# Fitting an antibody to a charged helical surface

A surface that mixes charged and nonpolar side chains poses two problems at once: a binder must cover the oily patches, yet compensate any charge it takes out of water. The largely helical site on this target, the group-specific protein from Bacillus, was such a surface, and the binder was an antibody Fv. All structures and binding effects described here were computed, and none was tested experimentally.

Target sequence: MKENEKNVADKILEQLERRIDLIATKFMNGKSDRLESQKELEGIEGICRDILNTLYPIAEEKTKSINELFMKTSELLRV

Starting antibody: VH: QVQLQQSGPRLVRPSQTLSLTCAISGDSISNTGNVWSWIRQSPSRGLEWLGRTLLYKKWFNDYAVSVKSRITVNPDTSRNQFTLQLNSVTPEDTALYYCARFVLYRDDSLRDYWGQGTLVTVSS VL: QSALTQPASVSGSPGQSITISCTGTSSDVGGFNSVTWYQQHPDKAPKVLLYYVSNRASGVSSRFSGSKSGNTASLTISGLQAEDQADYHCSSPPRSSPNVFGGGTKLTVL

Modelled complex:
């Protein structure tokens, strides 16, 4: 069923979102420096892009929201 | 249009606390795409970034190492403003103080809005 | 003491090109592609000219360009004009703290 696919997609996306959020909050709490945090974010960039592209047709709004979170996190590490 | 209006004393005595306020109009301090900063400028040190506050699920602060032990930047969401407190000032803290908004979004990341500047003299 | 080294002054005649350098370390300018250049006219707040080394801010003339090699970023102003006379500052984030600025460069247009 399409509802089951969306529920699974949402759970996958919640885990991805949590992973990005952890990178940002560790940096802002001083538990990771800028270089370490950039390496972590770059390390997940490929799989993040693959997950978002794969799940976009099923969960368009959430994938867009997570892409924005990734971009905001990237910008935070540059300022 | 975004405007940052600064207020606070222009003369502070050594060992006292310097307190400045930056009032925001045309934007909300609670927008998560903004970084609210204090910068100062003096002939001897040039431009010097002091500290910032930003909202990312909760408020975070980040301070320059040179002032980290003496500085606090506080957001005030009810008044749509943010403040600088710099404790235990010396004449070396004499400078032109600016507040500024920096944007984290790509299309607005370059739209800096700066306050008018407040020249603060630390002298007996 | 500024963390990034800029020449104290640079001069040029109208129509010429000039370059202002900003030298840091592998832990700031060399380690990140996040150099920002500011222009500051007398009695005014700085404004962003370039960000991420070479991207022009909205409304900035194409006469302003930026580059980086190793630990040194460069701002180039071509077709120098009288209104380009100003102070120019670079900044870059360091590894563990917020942005640091260069010492500033006074550009005089002869």
């Amino acid at each position: 069923m399409k509802e089951n696919e969306k529920n699974v997609a949402d759970k996958i996306l919640e885990q991805l979102e949590r992973r990005i959020d952890l990178i940002a909050t560790k940096f802002m709490n001083g538990k990771s420096d800028r270089l370490e945090s950039q390496k972590e974010l770059e390390g997940i960039e490929g799989i993040c892009r693959d997950i978002l592209n794969t799940l976009y047709p099923i969960a368009e709004e959430k994938t867009k929201s997570i892409n924005e979170l990734f971009m905001k996190t990237s910008e935070l590490l540059r300022v | 249009q975004v405007q940052l209006q600064q207020s606070g004393p222009r003369l502070v005595r050594p060992s006292q606390t310097l307190s400045l306020t930056c009032a925001i109009s045309g934007d909300s301090i609670s927008n998560t795409g903004n970084v609210w900063s204090w910068i100062r400028q003096s002939p001897s040190r040039g431009l010097e970034w002091l500290g910032r506050t930003l909202l990312y699920k909760k408020w975070f602060n980040d301070y320059a190492v040179s002032v980290k032990s003496r500085i606090t930047v506080n957001p005030d969401t009810s008044r749509n403003q943010f403040t600088l407190q710099l404790n235990s000032v010396t004449p070396e803290d004499t400078a032109l103080y600016y507040c500024a908004r920096f944007v984290l979004y790509r299309d607005d990341s370059l739209r800096d809005y700066w306050g008018q500047g407040t020249l603060v003299t630390v002298s007996s | 003491q500024s963390a990034l080294t800029q020449p104290a002054s640079v001069s040029g005649s109208p129509g010429q090109s000039i370059t202002i350098s900003c030298t840091g370390t592998s832990s700031d300018v060399g380690g990140f592609n996040s150099v920002t250049w500011y222009q500051q006219h007398p009695d005014k707040a700085p404004k962003v000219l370039l960000y991420y080394v070479s991207n022009r801010a909205s409304g900035v003339s194409s006469r302003f360009s930026g580059s980086k090699s190793g630990n040194t970023a460069s701002l180039t102003i071509s077709g120098l004009q009288a209104e380009d006379q100003a102070d120019y500052h670079c900044s870059s984030p360091p590894r563990s703290s917020p942005n640091v600025f260069g010492g500033g460069t006074k550009l005089t247009v002869l």

Residues were numbered sequentially along each chain, without an antibody numbering scheme. Each round added one mutation to the baseline, the best design so far, and only predicted improvements were carried forward.

## The light-chain loops

As long as light-chain Pro93Arg was included, the antibody was predicted to underperform the baseline. The proline, in CDR-L3, had rested against target Arg34, whereas the variant could not be placed reliably. A long, positive side chain may have been hard to accommodate there.

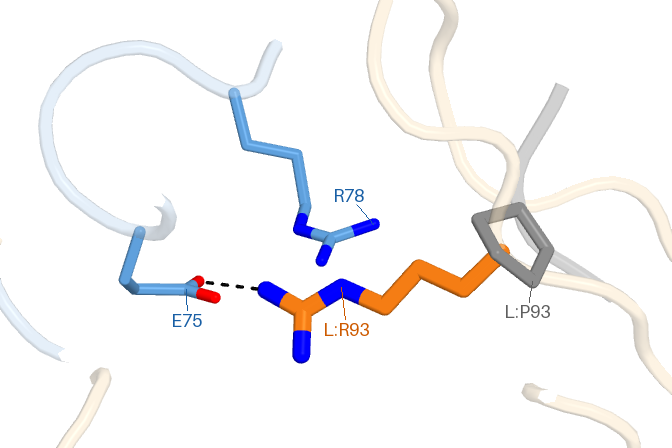
Light-chain Pro93Arg is overlaid with the old side chain in gray, the new in orange, and target Glu75 and Arg78 in blue. In every panel, a dashed line is a polar contact in that particular model; the description keeps to bonds found in a majority of the models.

The second round brought light-chain Arg95Met, and predicted affinity was maintained. Methionine gave up the salt bridge to target Asp33 but kept the packing against Asp33 and Leu35 and the backbone hydrogen bond to Arg34. Heavy-chain Leu104 also reached target Lys72. The positive charge therefore appeared dispensable.

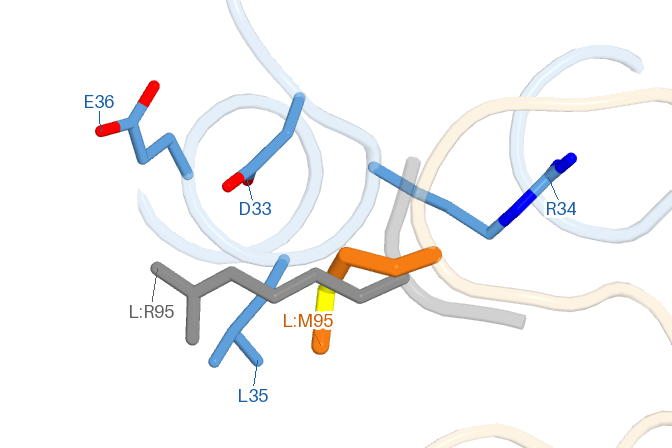
Light-chain Arg95Met is shown beside target Asp33, Arg34, Leu35 and Glu36.

When the antibody instead acquired light-chain Arg95Glu, the modeled complex was far less stable. No dependable pose emerged, but glutamate would have brought a negative charge toward target Asp33. Repulsion could explain why this position accepted a neutral residue and not an acidic one.

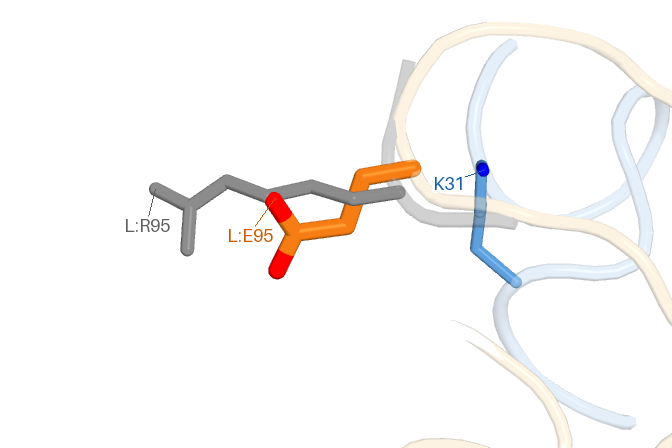
Light-chain Arg95Glu is overlaid near target Lys31.

With light-chain Asn99Tyr included, the antibody was expected to bind less well than the baseline. This CDR-L3 asparagine had only grazed target Arg78 and Val79. The ring may have lacked room, although the variant's pose was too uncertain to tell.

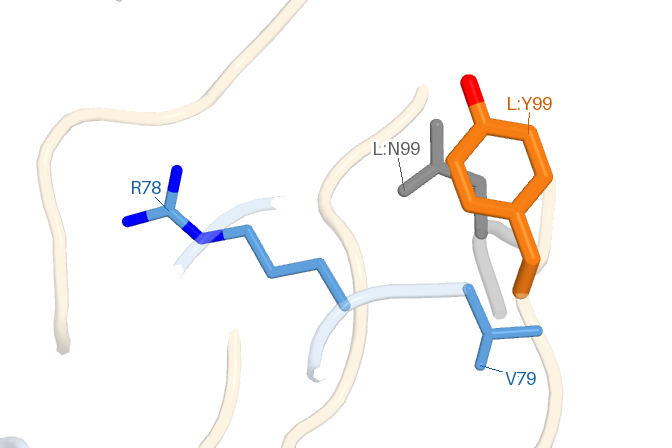
Light-chain Asn99Tyr is overlaid beside target Arg78 and Val79.

Round five introduced light-chain Phe32Arg in CDR-L1, and computed affinity held steady. Packing against target Arg34 and Gln38 gave way to a salt bridge with Glu42 and an approach to the like-charged Arg78. The antibody shifted, making and breaking heavy-chain contacts, so gains and losses plausibly canceled.

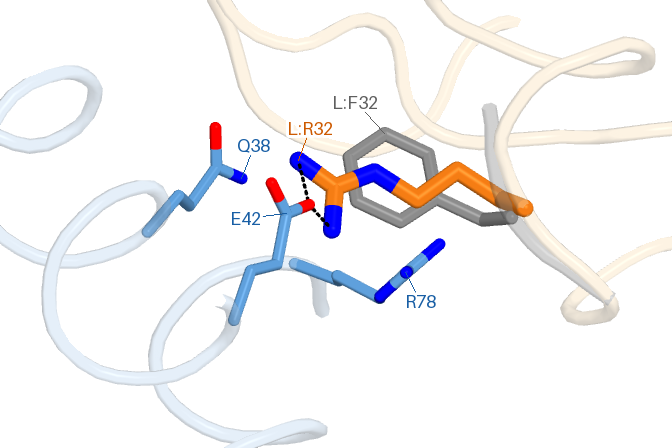
Light-chain Phe32Arg is overlaid among target Gln38, Glu42 and Arg78.

Once the antibody took on light-chain Pro93Phe, the complex was predicted to be less stable. No reliable pose showed what replaced the proline's contact with target Arg34. Since phenylalanine and arginine both fared worse, bulk or lost backbone rigidity was a likelier cause than charge alone.

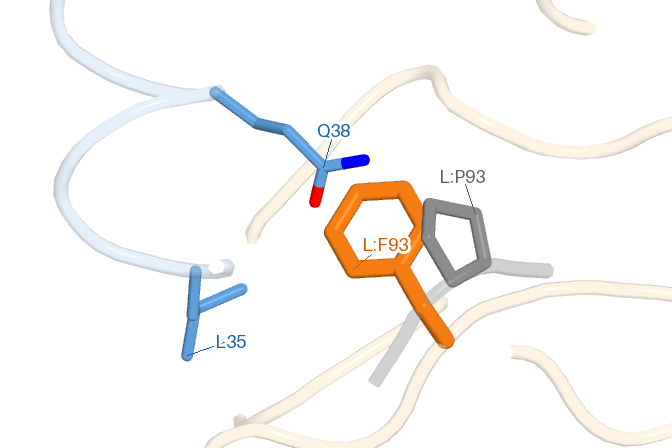
Light-chain Pro93Phe is overlaid near target Leu35 and Gln38.

## The heavy-chain loops

Carrying heavy-chain Arg106Ile, the antibody tracked the baseline closely in predicted binding. This CDR-H3 arginine had brushed target Glu75, and isoleucine merely brushed Arg78, suggesting a peripheral role in this pose. Heavy-chain Tyr105 lost its contact with target Lys72 at no evident cost.

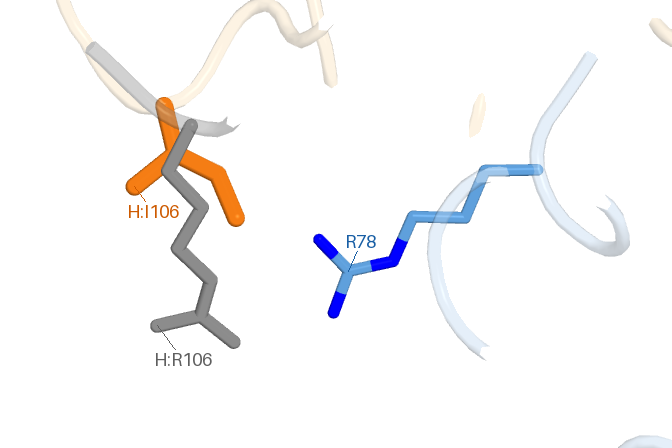
Heavy-chain Arg106Ile is overlaid beside target Arg78.

Next came heavy-chain Tyr105Lys, and predicted affinity improved, giving a new baseline. Tyrosine had leaned on target Lys72, while lysine scarcely reached Glu75. Elsewhere, heavy-chain Tyr56 gained packing against target Asp21, and heavy-chain Leu104 against target Val79. The benefit may have come from these adjustments or from longer-range attraction to the glutamate.

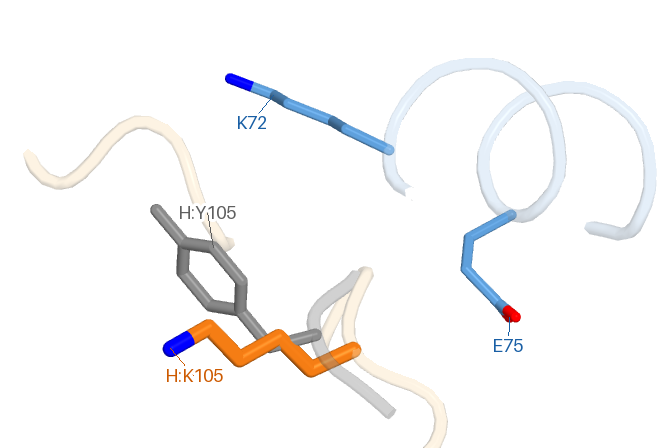
Heavy-chain Tyr105Lys is shown with target Lys72 and Glu75.

When that baseline acquired heavy-chain Arg106Lys, the modeled complex was about as stable as before. Arginine had by now come close to the like-charged target Arg78, whereas lysine lightly touched Glu75. A new hydrogen bond from the backbone of light-chain Asn33 to target Arg78 brought no clear advantage.

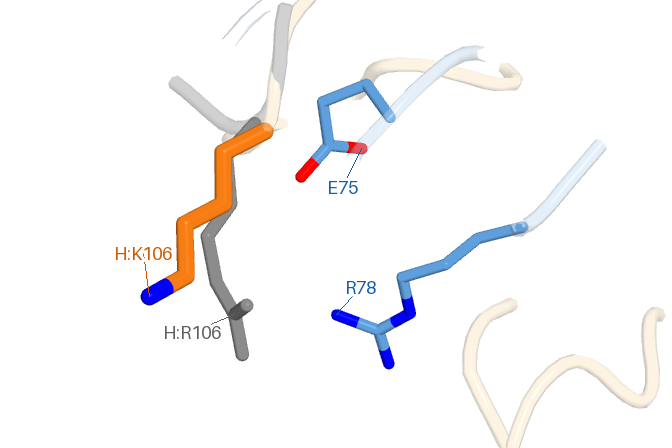
Heavy-chain Arg106Lys is shown with target Glu75 and Arg78.

As long as heavy-chain Tyr56Ile was present, the antibody was predicted to outbind the baseline, and the mutation was kept. This CDR-H2 tyrosine had hydrogen-bonded to target Asp21 and packed against it and Ala24, Thr25, Met28 and Leu69. Isoleucine instead met target Lys72 and Leu76, while the salt bridge to Asp21 passed from heavy-chain Lys57 to its neighbor Lys58. The smaller nonpolar side chain perhaps let the loop settle more favorably, despite the contacts it surrendered.

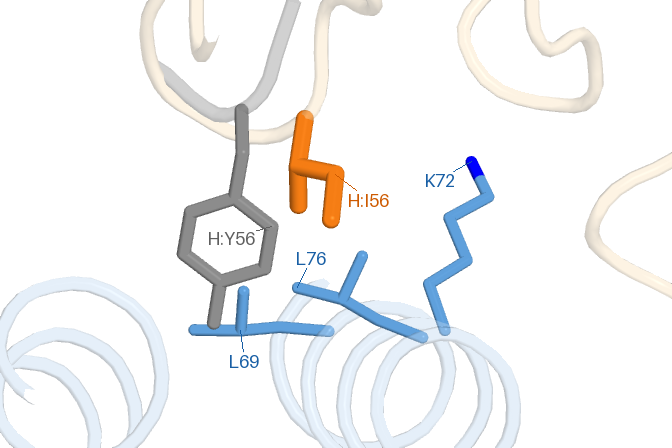
Heavy-chain Tyr56Ile is overlaid among target Leu69, Lys72 and Leu76.

## Around target Arg34 and the C-terminal residues

Round eleven introduced light-chain Phe32Tyr, and computed affinity worsened. Both rings lay against target Arg34 and Gln38, and heavy-chain Arg106 even gained packing with target Glu75. The contacts did not explain why the added hydroxyl was unfavorable.

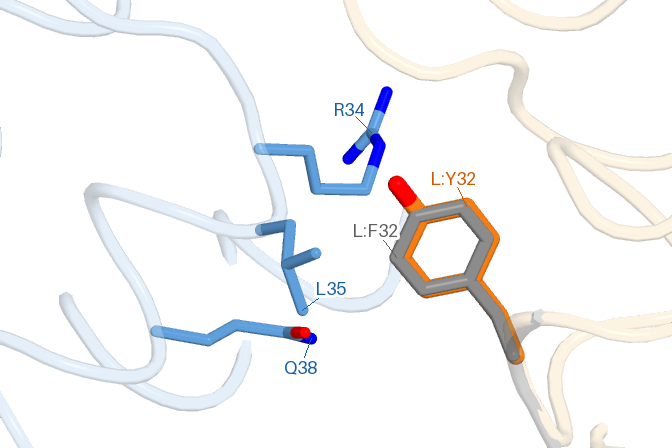
Light-chain Phe32Tyr is shown with target Arg34, Leu35 and Gln38.

Once the antibody acquired light-chain Pro94Asp, the predicted complex was more stable, and this variant became the baseline. The proline's backbone had hydrogen-bonded to target Arg34, which aspartate hardly contacted. The pose shifted, however: heavy-chain Val35 met target Val79, heavy-chain Ile56 traded target Lys72 for Met28, and heavy-chain Arg52 hydrogen-bonded to the backbone of target Leu76. The gain thus seemed to be indirect.

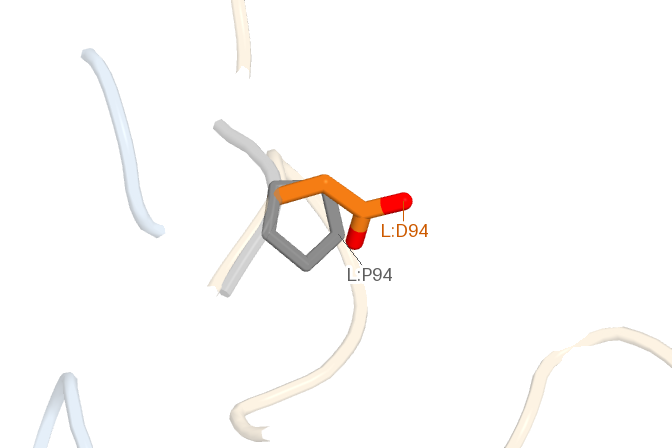
Light-chain Pro94Asp is overlaid with no target residue close enough to draw.

With heavy-chain Val35Leu in CDR-H1, the antibody was expected to bind far more weakly than the baseline. Leucine still touched target Val79, but heavy-chain Arg52 lost its bond to target Leu76, and heavy-chain Ile56 left target Met28 and Leu76. The longer side chain may have wedged this patch open, at a cost that new contacts elsewhere did not repay.

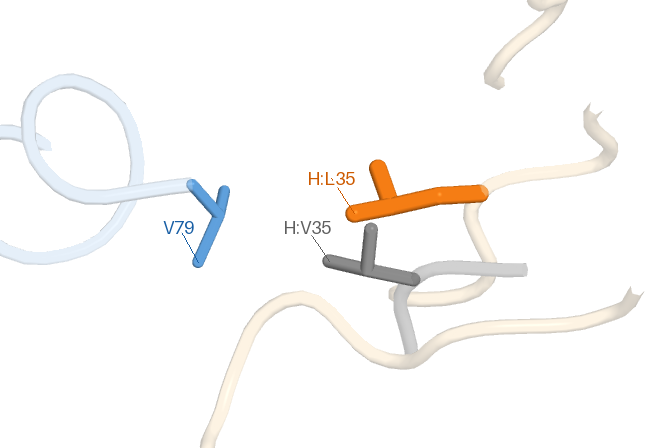
Heavy-chain Val35Leu is shown beside target Val79.

The following round brought heavy-chain Arg106Leu, and predicted affinity fell sharply. In this baseline, arginine lay against target Met71, whereas leucine only skimmed Arg78. Light-chain Phe32 and Ser34 also lost their hydrogen bonds to target Arg78. Because isoleucine and lysine had been tolerated earlier, the position's importance probably depended on the surrounding mutations and pose.

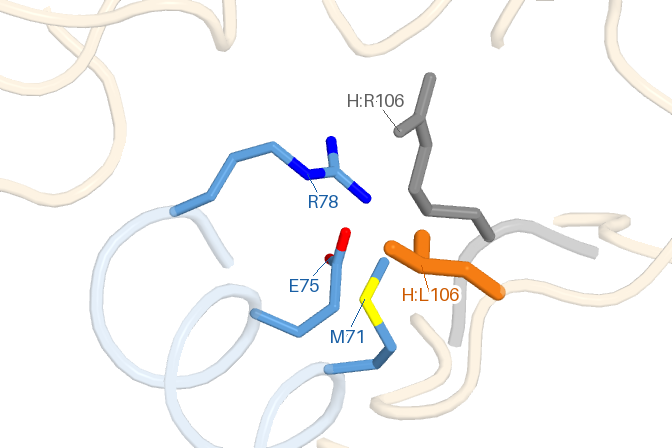
Heavy-chain Arg106Leu is shown with target Met71, Glu75 and Arg78.

When the antibody took on light-chain Asp94Ser, the modeled complex was far less stable. Aspartate had made only glancing contact with target Arg34, and serine yielded no trustworthy pose, so contacts offered little explanation. The advantage of aspartate apparently involved more than removing proline.

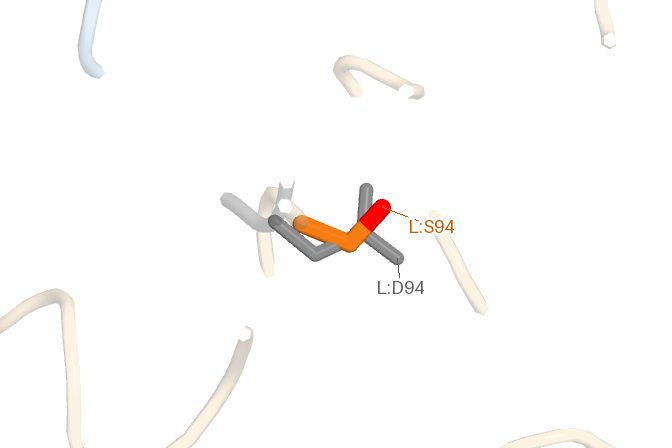
Light-chain Asp94Ser is shown with no target residue near enough to include.

## The interface as a whole

The best design combined heavy-chain Tyr56Ile and Tyr105Lys with light-chain Pro94Asp. It was predicted to bind far better than the starting antibody, with moderate confidence in the modeled interface.

Final antibody: VH: QVQLQQSGPRLVRPSQTLSLTCAISGDSISNTGNVWSWIRQSPSRGLEWLGRTLLIKKWFNDYAVSVKSRITVNPDTSRNQFTLQLNSVTPEDTALYYCARFVLKRDDSLRDYWGQGTLVTVSS VL: QSALTQPASVSGSPGQSITISCTGTSSDVGGFNSVTWYQQHPDKAPKVLLYYVSNRASGVSSRFSGSKSGNTASLTISGLQAEDQADYHCSSPDRSSPNVFGGGTKLTVL

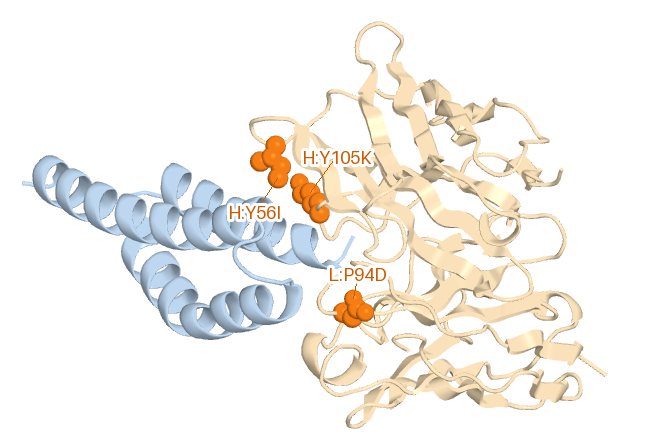
The final complex shows the target in pale blue, the antibody in pale orange and the mutated side chains as orange spheres.

The predictions favored nonpolar cover over the target's hydrophobic residues. On the heavy chain, compact Val35 met target Val79, while Ile56 and aromatic Phe60 covered target Met28 and Leu76. Heavy-chain Arg52 added hydrogen bonds to the nearby target backbone, and heavy-chain Arg106 lay against target Met71.

The target's charges called for polar partners. Target Arg34 paired with heavy-chain Asp62 and the CDR-L3 backbone, target Glu75 with light-chain Tyr52, and target Arg78 with light-chain Ser34, although these side chains were never varied. Light-chain position 95 accepted a long positive or neutral residue, and position 32 accepted phenylalanine or, in the starting design, arginine. Heavy-chain Lys105 and light-chain Asp94 were preferred despite little direct contact.

On the light chain, the predictions argued against bulky residues at 93, serine at 94, glutamate at 95, and tyrosine at 32 or 99. On the heavy chain, they disfavored leucine at 35 or 106 in the final pose, where either change cost neighboring loops their contacts with the target.